Biochemist: The target is a HIT family protein: MTVPKGWFSSVDRNCVFCAIVSGAMPASVVHEDEDLIAFCDLMPINRGHVLVVPKRHATNLAELPEETGALMFPLAQRLAARIRDSALPADGINLILADGRAAGQTVFHVHLHVIPRMVNDGFALHGGAREATRSDLDQVAGLLRANP

The starting minibinder is: RRRRRRVSPWLLYEIPRLGRYIKLAYRVYVEDGDDDDDDEAAEKRAFVARLMQQFLDAVREALSQ

Predicted structure:
């Protein structure tokens, strides 16, 4: 069995983002270091929509080392600032991470979306939200607290 | 009752996006692989086929109960 440079790594993971990380698939890269790569999404919600991606494959948040996750948010902050400082229209920024099929994750390699937004840009994020009682909120908080 | 299985708004965005990445992979690995030997071409086609299966699974989950 031969292992082509970059190609075999993406085959082993069955992952299009691993293929991009290895250089086997093209991407418009905006940042790369030892831990992270960031590149433009192929189907942007708005121009400037980029993805912050760990180079080491992690399917979801549970598999992502905390130290890698800690690097991703500051990079997203810097990319958001670059978007605002550029000629790209941006009235706001969404940071979105989908973890799991129920959240709409379809590429099972952790990625953080950095999305330029404009008033009335036609993209909708909401639906189904309902008011909750204080009692229910306190019950939920109780379930989630760390309890040694 | 299966009403809890509504397709999320984010998933309606995500599925076509995955399709675009697969189309790019097909172009790069299958259409542009004229210089590949038989074994390499087969491995690249298998990779694209596995990506297509991920797409079909996503569609199936979005449409199923």

How does it sit?

Structural biologist: Its first helix lies across target loops and a hydrophobic patch, while its second reaches the target's N-terminal region and Arg101. All structures and outcomes here are computed, with no binding measured. Each variant is compared with the baseline, the best design so far.

Biochemist: Binder Tyr13 hydrogen-bonds to target Asp41 and the Met43 backbone, and touches Ile45 and Phe123. Should phenylalanine in its place go into affinity maturation?

Structural biologist: No, it is predicted to undermine binding. The ring meets target Ile45 and His49, but both hydrogen bonds disappear, as does binder Tyr21's bond to Asp41. The hydroxyl probably helps organize this polar patch.

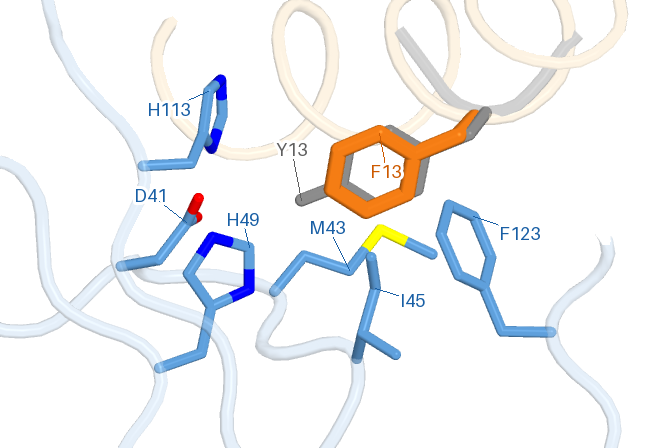
Phenylalanine (orange) in place of Tyr13 (gray), with target Asp41, Met43, Ile45 and His49 in blue. Here and below, any dashes link polar atoms that lie close in one sampled model; the text goes by what most predictions agree on, which may be fewer bonds.

Biochemist: Binder Arg50 touches and hydrogen-bonds to target Asn14. True or false: with lysine in its place, binding stays about equal?

Structural biologist: True, as modelled, and arginine stays. Lysine keeps the contact without the hydrogen bond, suggesting that bond adds little.

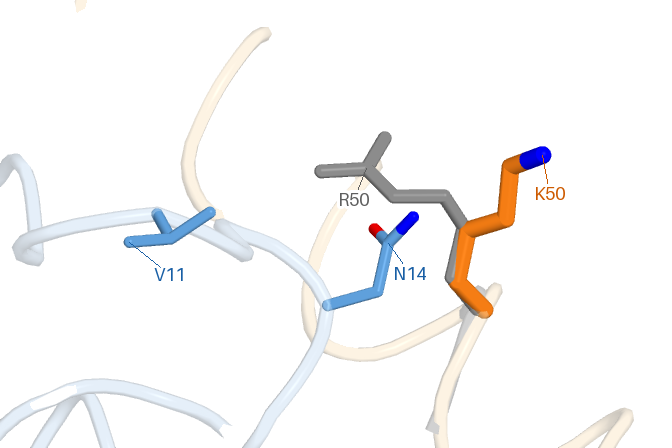
Lysine in place of Arg50, with target Val11 and Asn14.

Biochemist: Binder Tyr21 nestles among target Val16, Phe17, Ile20 and Leu42, hydrogen-bonding to Asp41 and the Leu42 backbone. What does lysine in its place do to the complex?

Structural biologist: It greatly weakens predicted binding, and no reliable pose emerges. A charged chain probably suits those hydrophobic neighbors poorly.

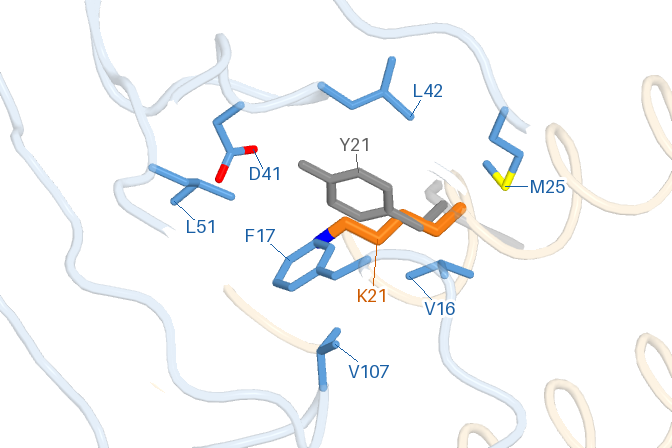
Lysine in place of Tyr21, with target Val16, Phe17, Asp41 and Leu42.

Biochemist: Binder Ala25 touches target Met25, and binder Lys44 touches target Trp7. Is binding poorer, as my colleague thinks, with lysine in place of Ala25 and tyrosine in place of Lys44?

Structural biologist: Yes, predicted binding is far poorer. The binder's placement becomes uncertain. Crowding at position 25 is plausible, but neither mutation can be singled out.

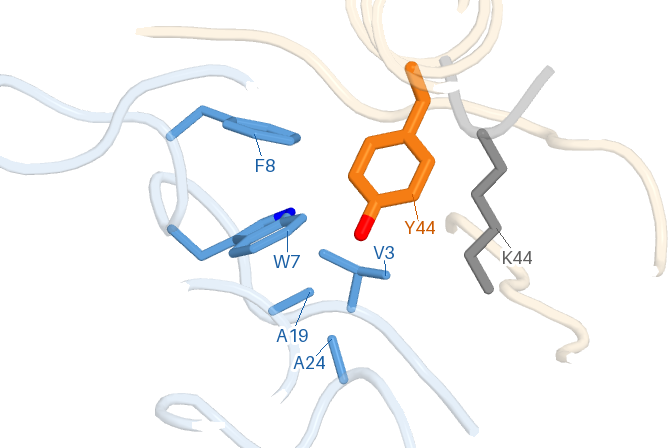
Tyrosine in place of Lys44, with target Trp7 and Phe8.

Biochemist: What happens with methionine in place of Tyr21, beside target Phe17 and Asp41, plus leucine in place of Lys44, beside target Trp7?

Structural biologist: Computed binding gets much weaker, with no dependable pose. Losing tyrosine's ring and hydroxyl could explain it, though the leucine may contribute.

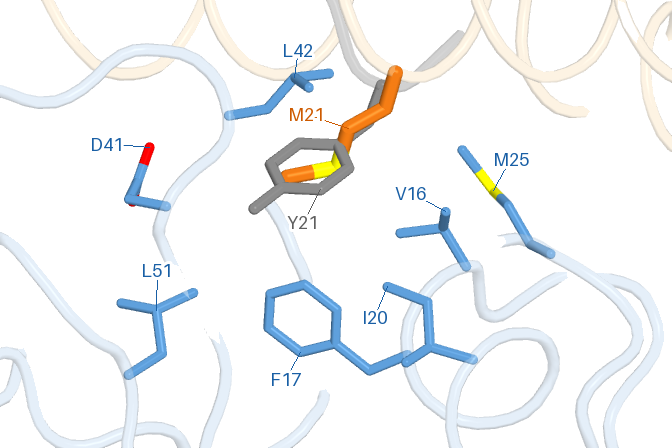
Methionine in place of Tyr21, with target Phe17, Asp41 and Leu42.

Biochemist: Binder Glu14 rests against target Gly104 and Thr106, bonding to Thr106 through both side chain and backbone. Is leucine in its place likely to strengthen binding?

Structural biologist: No, it is expected to weaken it. The new contacts are uncertain, but this loop may prefer a side chain that can hydrogen-bond.

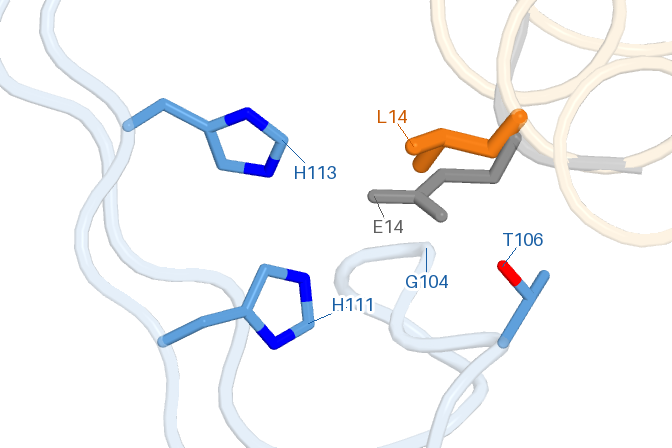
Leucine in place of Glu14, with target Gly104 and Thr106.

Biochemist: Binder Leu18 also touches target Thr106. Should we advance asparagine in its place, together with valine in place of Tyr21, which contacts target Asp41 and Leu42?

Structural biologist: No, the pair severely undermines predicted binding. No clear arrangement emerges. Both mutations remove hydrophobic surface, so either could be responsible.

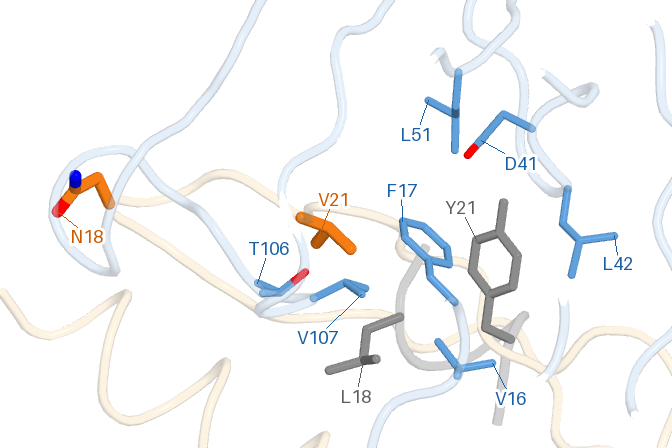
Valine in place of Tyr21 and asparagine in place of Leu18, overlaid on the earlier pose with target Leu42 and Thr106.

Biochemist: Binder Arg17 forms a salt bridge with target Asp41, touches Met43 and hydrogen-bonds to His111. Take glutamate in its place, plus asparagine in place of Glu14, by target Thr106. Binding is about equal: true or false?

Structural biologist: False; modelled binding is worse. The pose is unresolved. Glutamate might repel Asp41, though this variant alone cannot separate the mutations.

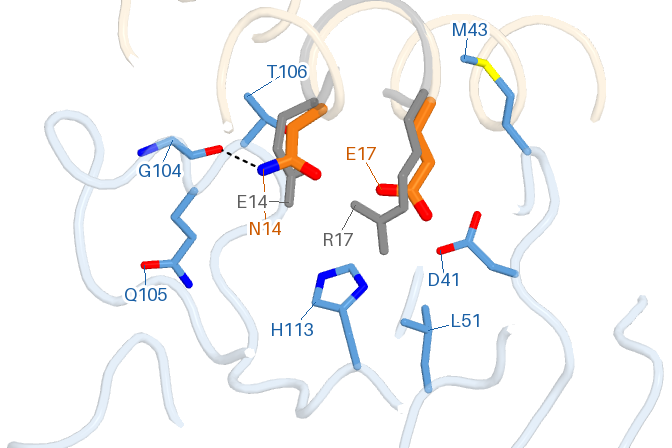
Glutamate in place of Arg17 and asparagine in place of Glu14, with target Asp41 and Thr106.

Biochemist: On the second helix, Glu61 leans against target Arg101 in a salt bridge. What does aspartate in its place do to the complex?

Structural biologist: It is predicted to strengthen it, and this becomes the baseline. The bridge persists, and binder Tyr13 gains contact with target His49. The shorter acid may pair with less loss of flexibility, but the contacts offer no clear explanation.

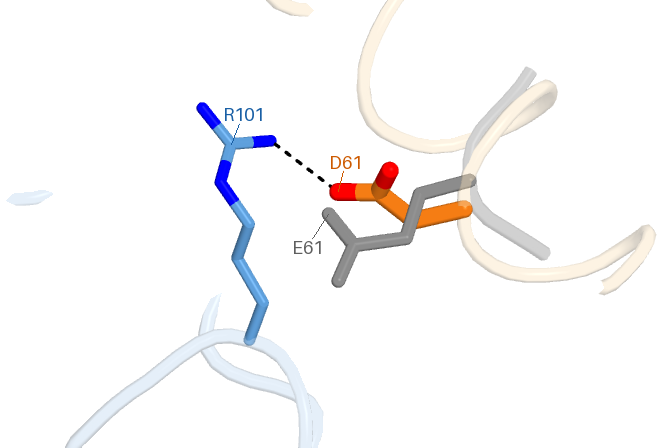
Aspartate in place of Glu61, with target Arg101.

Biochemist: Consider glutamate in place of both Arg17, the partner of target Asp41, and Asp38, a second-helix residue without lasting target contact. Is my colleague right to expect poorer binding?

Structural biologist: Yes, computed binding is far poorer. There is no trustworthy pose, but charge reversal beside Asp41 seems the likelier cause.

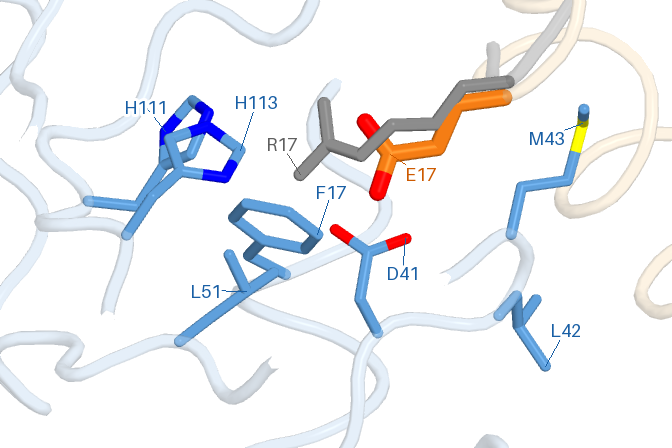
Glutamate in place of Arg17, with target Asp41, Met43 and His111.

Biochemist: What happens with glutamate in place of Arg17 and leucine in place of Tyr21, replacing two partners of target Asp41?

Structural biologist: Predicted binding falls sharply. The binder finds no definite position, perhaps because neither replacement can maintain those polar bonds.

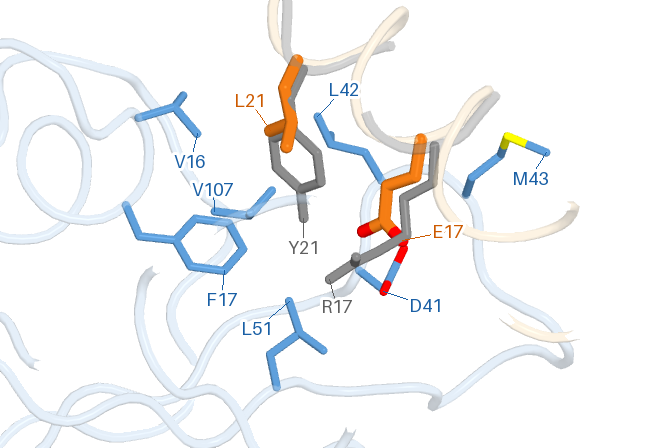
Leucine in place of Tyr21 and glutamate in place of Arg17, with target Asp41 and Leu42.

Biochemist: Is asparagine in place of Glu14, the partner of target Thr106, likely to strengthen binding by itself?

Structural biologist: Yes, that is the prediction, and it joins the baseline. Asparagine keeps the backbone bond to Thr106 and trades the side-chain bond for one to target Gly104's backbone. Binder Trp10 gains a bond to target Ala103's backbone but loses some packing, and binder Tyr13 loses its Asp41 bond. The short amide probably fits this loop better, which implicates glutamate at 17 in their earlier pairing.

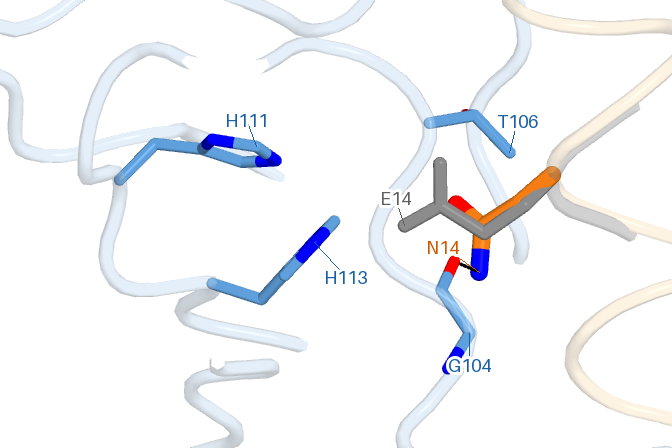
Asparagine in place of Glu14, with target Gly104 and Thr106.

Biochemist: Should leucine alone in place of Tyr21, against target Val16, Phe17, Ile20 and Leu42, go into maturation?

Structural biologist: No, it lowers predicted affinity. Leucine touches only Leu42 and makes neither of tyrosine's hydrogen bonds, so hydrophobicity alone seems insufficient.

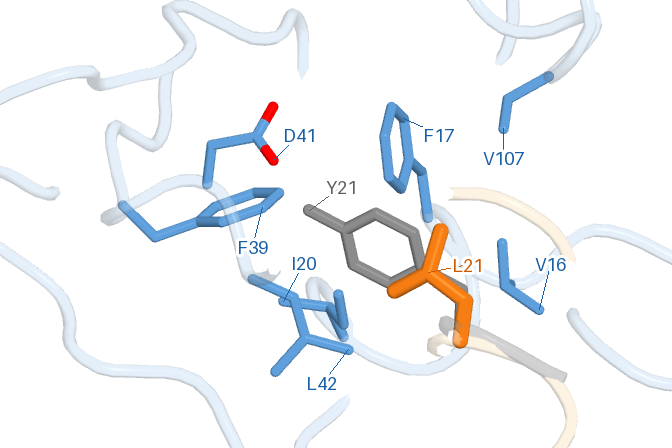
Leucine in place of Tyr21, with target Val16, Phe17, Ile20 and Leu42.

Biochemist: Binder Tyr29 now touches target Trp7, Ala24 and Met25, while binder Phe47 touches target Val11 and Asn14. True or false: tryptophan in place of Tyr29 plus methionine in place of Phe47 leaves binding about equal?

Structural biologist: False; modelled binding improves, and both enter the baseline. Trp29 meets target Phe8, Ala19 and Met25 and hydrogen-bonds to the Ala24 backbone. Met47 lies against target Trp7, Phe8 and Val11. Engaging Phe8 may be the advantage.

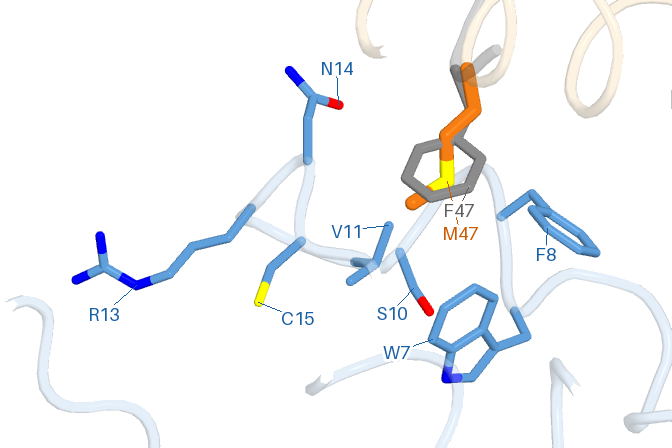
Methionine in place of Phe47, with target Trp7, Phe8 and Val11.

Biochemist: Binder Tyr13 now contacts target Met43, Ile45 and His49, still bonding to the Met43 backbone. What does arginine in its place do to the complex?

Structural biologist: It is predicted to weaken it greatly. No convincing pose remains; a flexible cation presumably cannot reproduce the fit of the ring and hydroxyl.

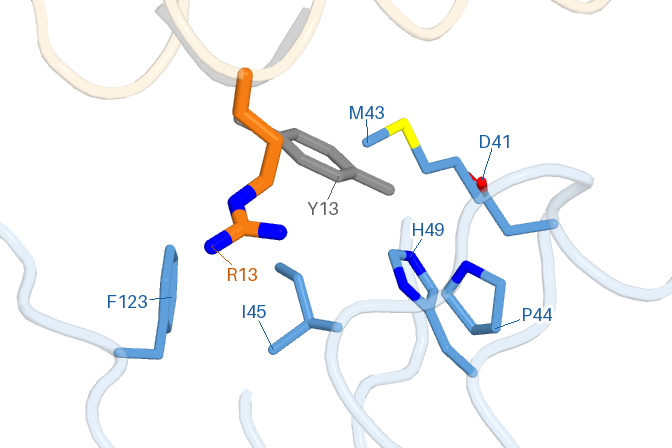
Arginine in place of Tyr13, with target Met43, Ile45 and His49.

Biochemist: Take leucine in place of Tyr21, by target Phe17 and Asp41, and phenylalanine in place of Met47, by target Trp7 and Phe8. Is binding poorer, as my colleague suspects?

Structural biologist: Yes, according to the prediction. Leu21 reaches target Val16, Met25 and Leu42 but loses Phe17, Ile20 and both hydrogen bonds. Phe47 retains methionine's partners, so leucine is the likelier cause.

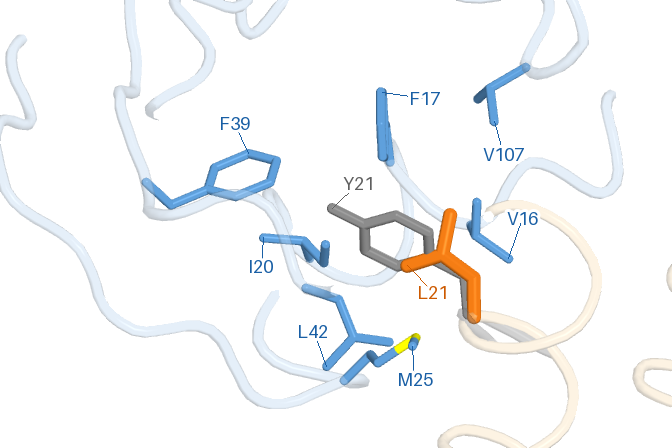
Leucine in place of Tyr21, with target Val16, Met25 and Leu42.

Biochemist: Is phenylalanine alone in place of Met47, against target Trp7, Phe8 and Val11, likely to strengthen binding?

Structural biologist: No, it is predicted to be neutral, so methionine stays. Phenylalanine keeps those contacts and adds target Asn14. Since reverting makes little difference, Trp29 probably supplies the earlier gain.

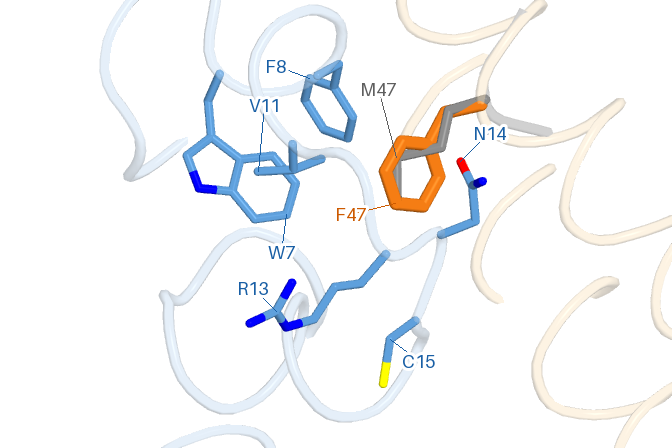
Phenylalanine in place of Met47, with target Trp7, Phe8, Val11 and Asn14.

Biochemist: Which design is best overall?

Structural biologist: The one carrying Asn14, Trp29, Met47 and Asp61, which has a confidently modelled interface and far better predicted binding than the start: RRRRRRVSPWLLYNIPRLGRYIKLAYRVWVEDGDDDDDDEAAEKRAMVARLMQQFLDAVRDALSQ

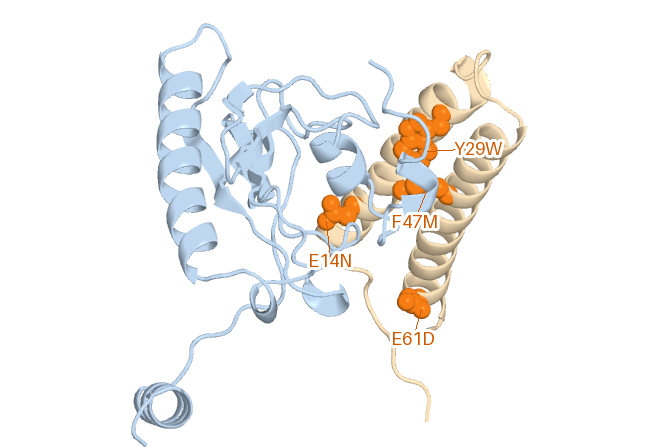
The final complex, with the target pale blue, the binder pale orange and the mutated side chains as orange spheres.

Biochemist: What does this target want from a binder?

Structural biologist: The predictions favor tyrosines at binder positions 13 and 21, combining ring packing with hydrogen bonds to the target's Asp41–Met43 loop, and arginine at 17 to pair with Asp41. They favor a short amide at 14 beside target Gly104, tryptophan at 29 against target Phe8 and Met25, and a short acid at 61 facing target Arg101. Binder Trp10 sits among target Ile96, Ile115, Phe123 and Leu125, though no variant tests it.

Binder position 47 accepts methionine or phenylalanine, and 50 accepts arginine or lysine. The predictions argue against replacing either tyrosine or putting leucine at 14. From paired mutations only, they also discourage glutamate at 17, and lysine at 25 combined with tyrosine at 44.